# Side-chain substitutions in a minibinder for ribose-5-phosphate isomerase

The target is ribose-5-phosphate isomerase from a Verrucomicrobiota bacterium, an enzyme that interconverts ribose 5-phosphate and ribulose 5-phosphate. The site consists of a β-strand and the helices and loops that flank it, and the binder is a miniprotein of 67 residues.

Target sequence: MPPLCSEWQRYENFAWHRSRAAAEAVARGECERGVVFGGSGNGEAMVANKVHGVRCALCWNEESARLSRQHNDANVLSIGERLIPEDLALSIVRIWLETGFDGGRHERRIAMVNAM

Starting binder sequence: MIVVFVGPDEVRVRVVDPDPDDDDEGFSSLEQIRRVIDTIADAEKGRPVVLAVRTSDGSTLEATIRR

A model of the two together, with the target as the first chain:
């Protein structure tokens, strides 16, 4: 539940609002996945992961991007654009968008995460 | 800052102002935004990419990019 109106407006002026918007769209089924960009990406990932049904992965290299999809079915990607080269950030986005979920043995673990 | 919404029929890329309390100069230039859009369009072939930008009068301009 959001805070009182005035406190909510203050929160809407920082990265939380943007990450929450992407996460909520995913949770409501309006989007399949979301991508958010931040300084380090940590705050964005923390906020996104408060939304029930969202599995946000903070990715910083190609392997972390690939495994977030293959093993964890991440539905939101957070990238710390200030901490990695721009070309790497774009490669992470491409890999993350193109990589599917492997299913199989990972499905039970993901179902447990979603039930939390 | 850029927020990407991957939907079943389209991918929406929304350009938003950076957080005033965080000096985030990431993908804010027109060239950087173009590179993000190109990357997404290449990865999401067969889906239109809609760029949404809020104008100074509060309305939204949208441009559709097809590959």
């Amino acid at each position: 539940m959001p805070p009182l109106c005035s406190e909510w407006q203050r929160y809407e002026n920082f990265a939380w609002h943007r990450s929450r918007a992407a996460a909520e769209a995913v949770a409501r089924g309006e989007c399949e996945r979301g991508v958010v960009f931040g300084g380090s990406g940590n705050g964005e990932a923390m906020v996104a992961n408060k939304v029930h049904g969202v599995r946000c992965a903070l990715c910083w290299n190609e392997e972390s991007a690939r495994l977030s999809r293959q093993h964890n079915d991440a539905n939101v990607l957070s990238i710390g654009e200030r901490l990695i080269p721009e070309d790497l950030a774009l490669s992470i986005v491409r890999i993350w968008l193109e990589t599917g979920f492997d299913g199989g043995r990972h499905e039970r673990r993901i179902a447990m995460v979603n039930a939390m | 800052m850029i927020v990407v919404f991957v939907g079943p029929d389209e991918v929406r890329v929304r350009v938003v102002d950076p957080d005033p309390d965080d000096d985030d100069e990431g993908f804010s230039s027109l060239e950087q935004i173009r590179r993000v859009i190109d990357t997404i369009a290449d990865a999401e072939k067969g889906r239109p990419v809609v760029l949404a930008v809020r104008t100074s009068d509060g309305s939204t301009l949208e441009a559709t990019i097809r590959r």

In the starting complex, the binder's first strand pairs with the target strand running from Glu32 to Gly38. On one side, binder Val3 and Phe5 face the target helix bearing Arg18, Ala22 and Ala25. On the other, the binder's helix lies along the target helix spanning Glu86 to Glu98.

All structures and outcomes here come from computation, and none has been measured in an experiment. Each mutant is made from the best design so far, called the incumbent, and is compared with it. Substitutions always refer to the binder.

## The paired strand and its periphery

The first mutant, Asp24Asn, is computed to be neutral. In the starting design this loop aspartate rests against target Gly39 and hydrogen-bonds to its backbone, whereas the asparagine leans on target Arg82 and hydrogen-bonds there. One polar contact appears to replace another of similar value, and the starting design remains the incumbent.

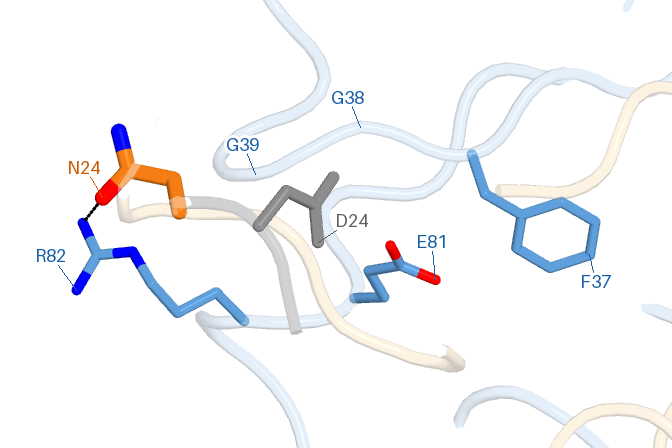
Asp24Asn, with the old side chain in gray, the new one in orange, and target residues including Gly39 and Arg82 in blue. The close-ups each come from a single predicted structure, whose polar contacts are dashed; some don't hold up in repeat predictions, and the text doesn't count them.

Val6Ile, in the first strand, is computed to be favorable and is carried forward. The backbone hydrogen bonds to target Glu32 and Arg33 persist, and the longer side chain now reaches target Leu97. Further along the strand, binder Ile2 gains a backbone hydrogen bond with target Phe37, although binder Asp24 and Phe27 lose some contacts. Added hydrophobic burial and more complete strand pairing plausibly account for the gain.

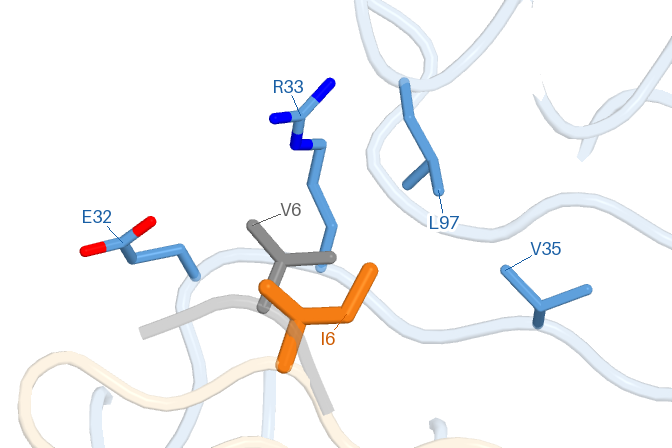
Val6Ile beside target Glu32, Arg33, Val35 and Leu97.

For Gly58Leu, in the fourth strand, the computed effect is unfavorable, and the mutant is set aside. Neither residue makes lasting contact with the target, so direct interactions do not explain the result. Glycine tolerates backbone conformations that leucine does not, and the cost may lie within the binder's own fold.

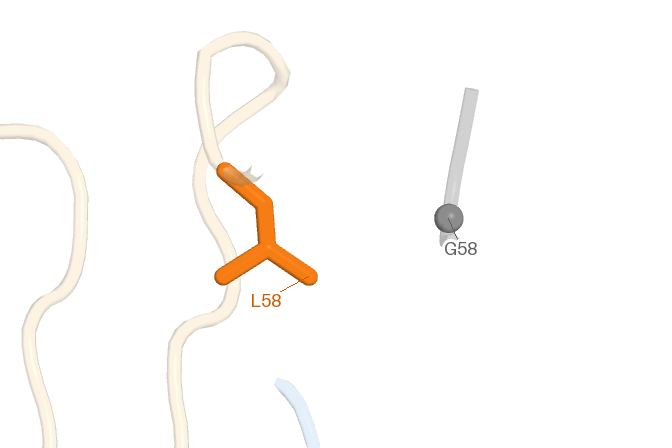
Gly58Leu, with the old binder superposed on the new pose and no target residue near enough to draw.

Ile6Phe makes no appreciable computed difference, so isoleucine stays. The ring preserves the backbone pairing and the contact with target Leu97, and also touches target Gly34 and Val35. Binder Ile40, however, loses its own contact with Leu97, suggesting that the extra bulk redistributes packing without improving it.

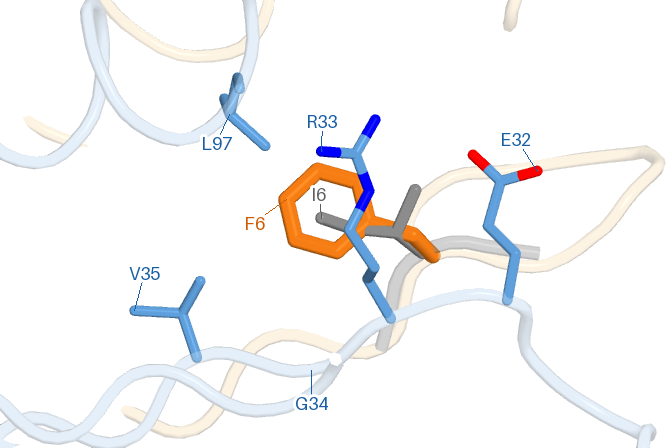
Ile6Phe among target Glu32, Arg33, Gly34, Val35 and Leu97.

The double mutant Val4Tyr and Arg47Asn is computed to be unfavorable and is not kept. Binder Val4 lies against target Val35 and pairs with its backbone, but the tyrosine has no stable partner, the binder shifts, and its Ile2 parts from target Phe37. At position 47, a salt bridge to target Glu32 becomes a hydrogen bond. A ring too large for the paired strands is a reasonable explanation, although the two substitutions cannot be separated.

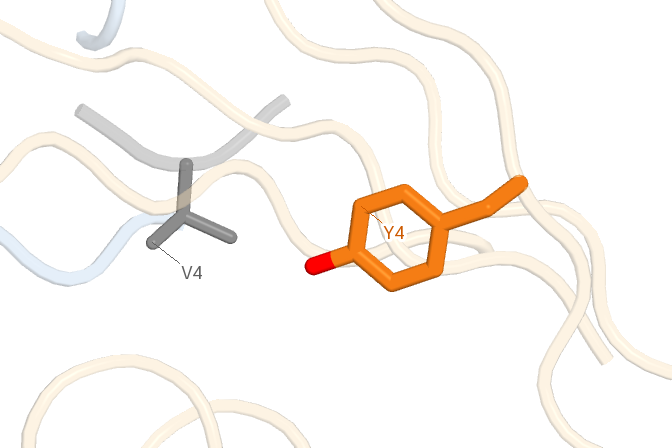
Val4Tyr, with the old binder overlaid on the new pose and no target residue within drawing range.

## The binder's sheet and adjoining loop

Val16Thr, in the second strand, is computed to be neutral and is not adopted. Valine sits against target Arg18, which the similarly sized but more polar threonine only grazes. Binder Ile40 also loses touch with target Leu97. The packing at position 16 seems to contribute little.

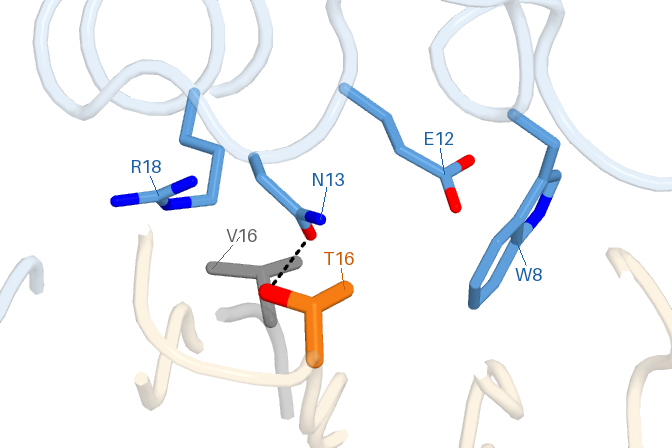
Val16Thr near target Trp8, Glu12, Asn13 and Arg18.

With Arg54Ser, the computed result is again level with the incumbent, which stands. The third-strand arginine forms a salt bridge with target Glu12, and serine makes no persistent contact in its place. Ion pairs at the rim of an interface compete with water, which may be why this one is dispensable.

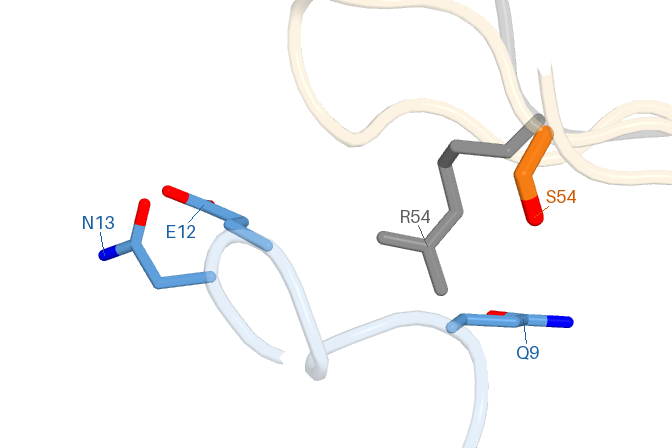
Arg54Ser with target Gln9, Glu12 and Asn13.

Val3Ile is computed to be neutral, and valine is retained. Valine touches both Arg18 and Val36 of the target, while isoleucine touches only Arg18. The same added carbon that finds a new partner at binder position 6 finds none here, so the value of enlarging a side chain seems to depend on what lies within reach.

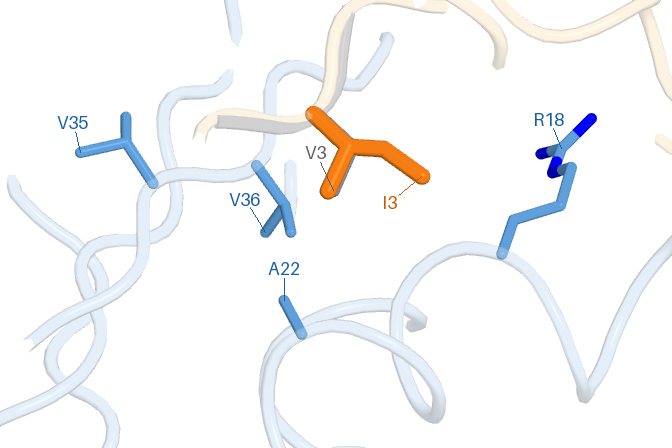
Val3Ile alongside target Arg18, Ala22, Val35 and Val36.

Together, Ile2Val and Asp22Gln are computed to be unfavorable, and both are dropped. Valine keeps the backbone hydrogen bond and packing with target Phe37. Glutamine removes a negative charge close to target Glu44 and brushes target Phe14 and Ala15, while binder Met1 loses contact with that same glutamate. These changes offer no clear explanation, and neither substitution can be blamed alone.

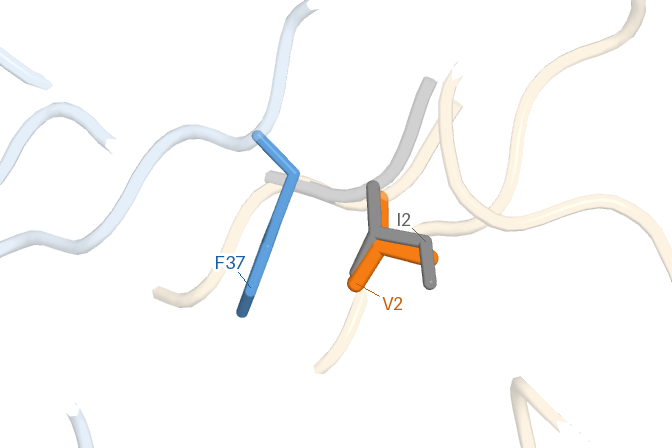
Ile2Val next to target Phe37.

Phe5Leu leaves the computed standing essentially unchanged, and phenylalanine stays. The ring covers a shallow nonpolar patch formed by target Ala21, Ala22, Ala25 and Cys31, of which leucine reaches only Ala22 and Cys31. In this incumbent, at least, full coverage of the patch appears unnecessary.

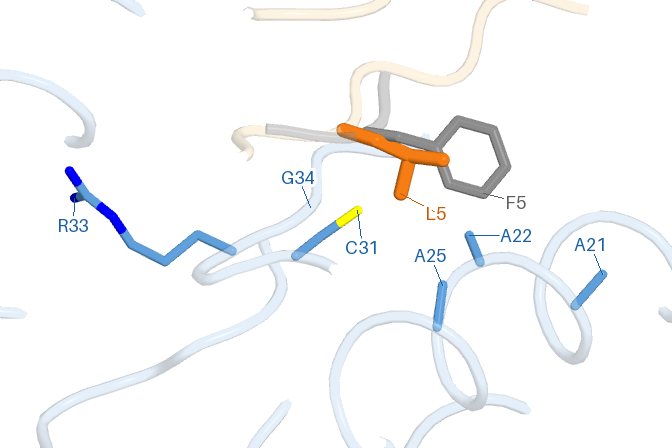
Phe5Leu facing target residues that include Ala21, Ala22, Ala25 and Cys31.

## The loops on either side of the binder's helix

Glu44Tyr, in the loop after the binder's helix, is computed to be neutral and is not taken up. The binder's glutamate forms a salt bridge with target Arg33, which tyrosine gives up to lie against target Leu97. Binder Ile6 meanwhile exchanges its packing against Leu97 for packing against target Glu32. The gains and losses apparently cancel.

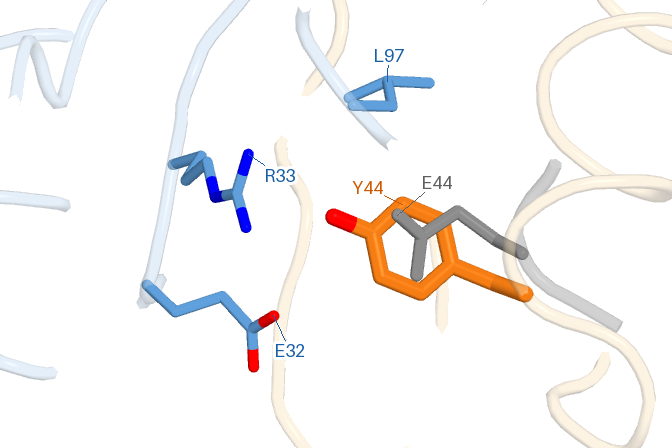
Glu44Tyr with target Glu32, Arg33 and Leu97.

At the same position, Glu44Leu is computed to be favorable, and this mutant becomes the incumbent. Leucine also trades the salt bridge with target Arg33 for contact with target Leu97, and binder Ile6 adjusts in the same way. The identity of the partners therefore cannot distinguish leucine from tyrosine. A compact aliphatic side chain may simply fit beside Leu97 better than a long ring with a polar tip.

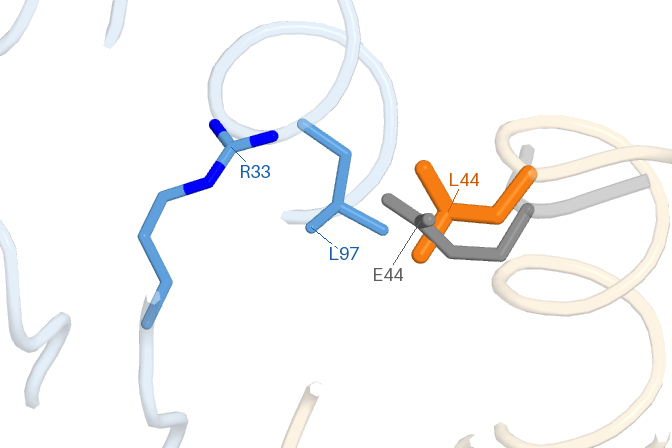
Glu44Leu with target Arg33 and Leu97.

The combination of Arg14Ser and Asp24Pro is computed to be favorable, and both are carried forward. Binder position 14 is marginal throughout, skimming target Ala21 before and target Arg18 after. In the incumbent, Asp24 hydrogen-bonds to target Gly39 and Ser40, whereas proline holds no regular contact. Nearby, binder Pro20 gains contact with target Phe14 and binder Asp23 with target Arg82, while the salt bridge from binder Glu25 to target Arg18 is among the losses. Proline may stiffen the loop in a useful shape, but the gain can be assigned only to the pair.

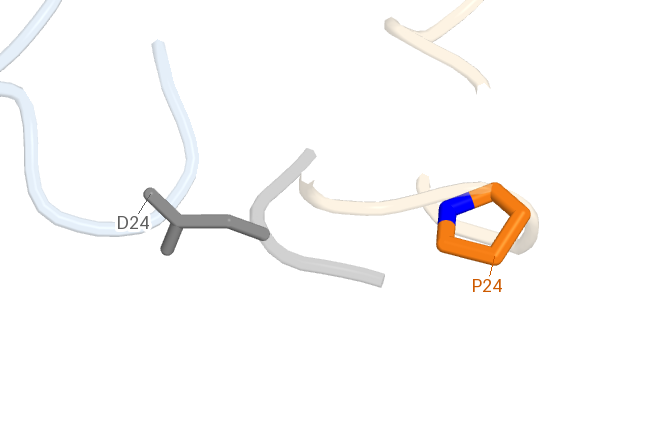
Asp24Pro, with the old binder aligned to the new pose and no target residue close enough to appear.

## Contacts with the flanking target helices

Phe5Ile is computed to be unfavorable, leaving the incumbent in place. Isoleucine retains contact with target Ala22 and Cys31 but loses Ala21 and Ala25. Leucine loses the same contacts without penalty, so reduced coverage is an incomplete explanation. Branching at the β-carbon may suit this patch poorly, although the two mutants also derive from different incumbents.

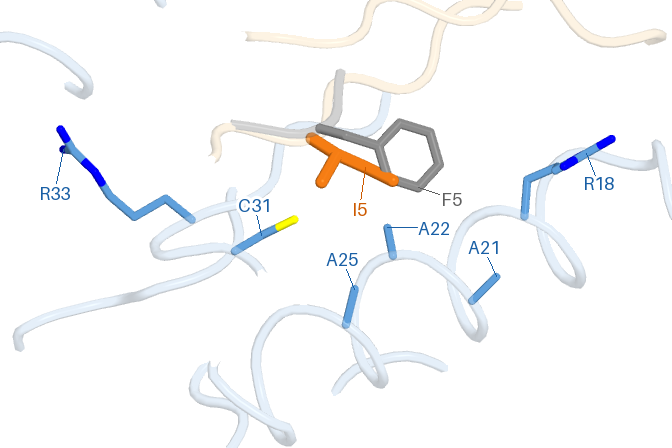
Phe5Ile opposite target residues including Ala21, Ala22, Ala25 and Cys31.

In the binder's helix, Ile40Leu has a neutral computed effect and is not retained. Isoleucine rests on target Leu97, while leucine makes only glancing contact with it and with target Val93. Looser packing is tolerated here, perhaps because binder Ala43 and Leu44 also cover Leu97.

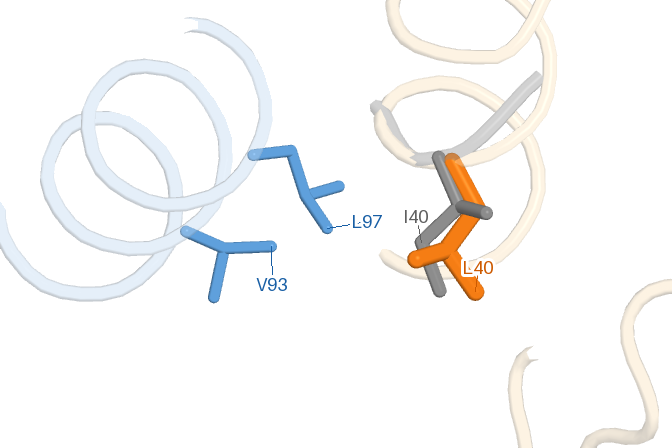
Ile40Leu beside target Val93 and Leu97.

Val16Ser is computed to be neither favorable nor unfavorable, and valine remains. Serine scarcely reaches target Arg18, which now gains contact with binder Met1. The result agrees with that for threonine and supports the inference that position 16 need not be hydrophobic.

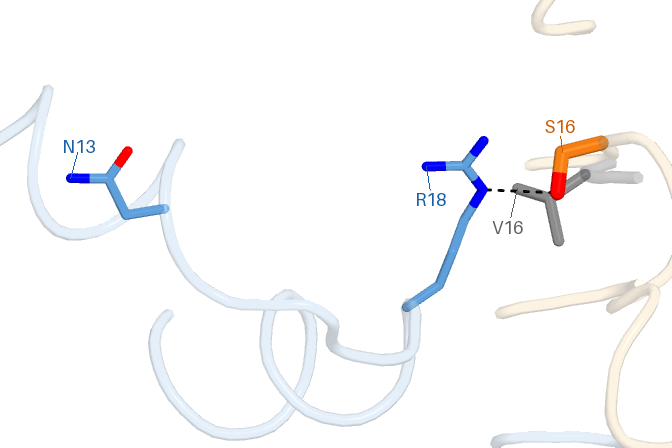
Val16Ser near target Asn13 and Arg18.

The computed outcome of Arg35Tyr is unfavorable, so arginine is kept. Both side chains lie against target Glu86 and Leu90, but only arginine forms salt bridges with target Glu86 and Asp87. The mutant also places binder Asp42 near the like-charged target Glu98. Since the packing survives, lost charge complementarity at this acidic end of the target helix is the likeliest cause.

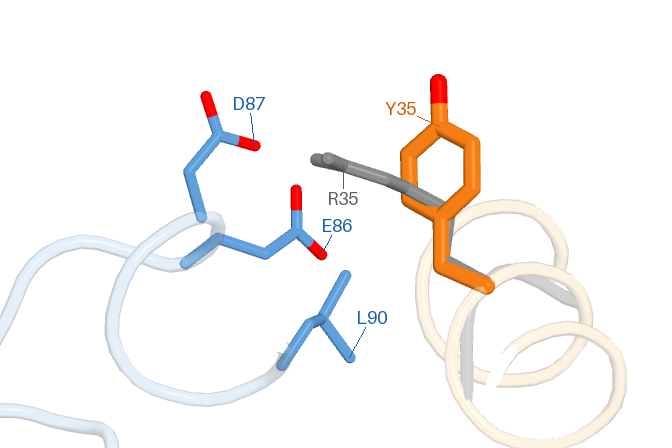
Arg35Tyr facing target Glu86, Asp87 and Leu90.

A mutant carrying Phe5Thr and Asp21Pro is computed to be unfavorable and is discarded. Threonine, β-branched like isoleucine, touches target Ala22 and Cys31 but not Ala21 or Ala25. Binder position 21 has no consistent target contact in either form, though neighboring Pro20 separates from target Phe14, and binder Val3 from target Arg18. Either a poor fit at position 5 or an altered loop could be responsible.

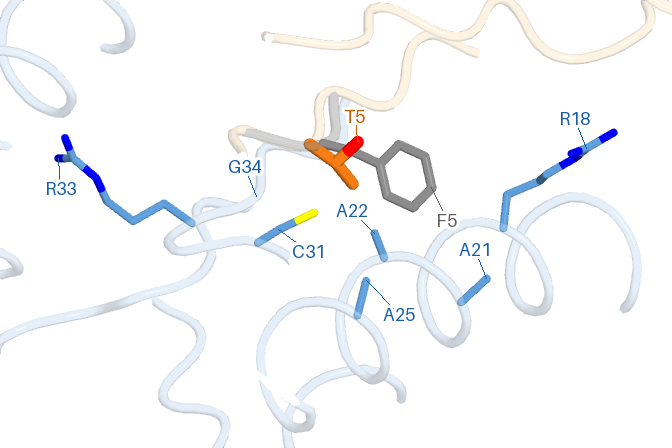
Phe5Thr among target residues including Arg18, Ala21, Ala22, Ala25 and Cys31.

## The interface as a whole

The best design carries Val6Ile, Arg14Ser, Asp24Pro and Glu44Leu. It is computed to be far more favorable than the starting design, and its interface is predicted with confidence.

Final binder sequence: MIVVFIGPDEVRVSVVDPDPDDDPEGFSSLEQIRRVIDTIADALKGRPVVLAVRTSDGSTLEATIRR

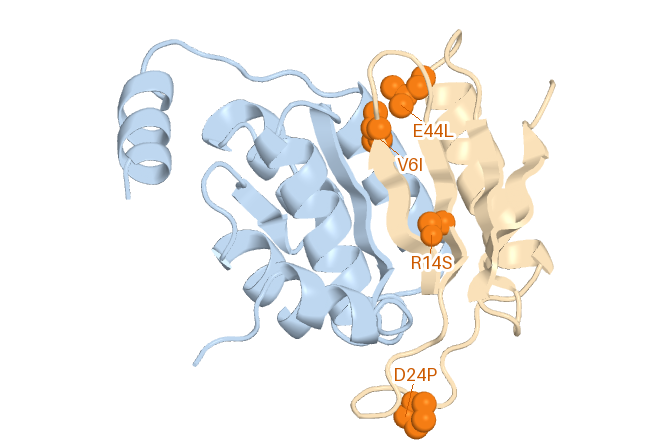
The final complex, with the target in pale blue, the binder in pale orange, and side chains that differ from the start as orange spheres.

The predictions favor a binder whose first strand pairs with the target backbone, through position 2 at Phe37, position 4 at Val35 and position 6 at Glu32 and Arg33. The best design has isoleucine at 2 and valine at 4, and at 6 either isoleucine or phenylalanine is preferred to valine. Position 5 is served by phenylalanine over the target's alanine-rich patch, with leucine tolerated in the one setting tried. Along the opposite target helix, the predictions favor arginine at binder position 35, facing Glu86 and Asp87, and aliphatic residues around target Leu97, notably leucine at binder position 44. Serine at 14 and proline at 24 are supported as a pair, while positions 16 and 54 accept small polar residues.

The predictions argue against isoleucine at binder position 5, tyrosine in place of the charge at 35, and leucine in place of Gly58. They also disfavor Val4Tyr with Arg47Asn, Ile2Val with Asp22Gln, and Phe5Thr with Asp21Pro, although in each of these the evidence applies only to the combination.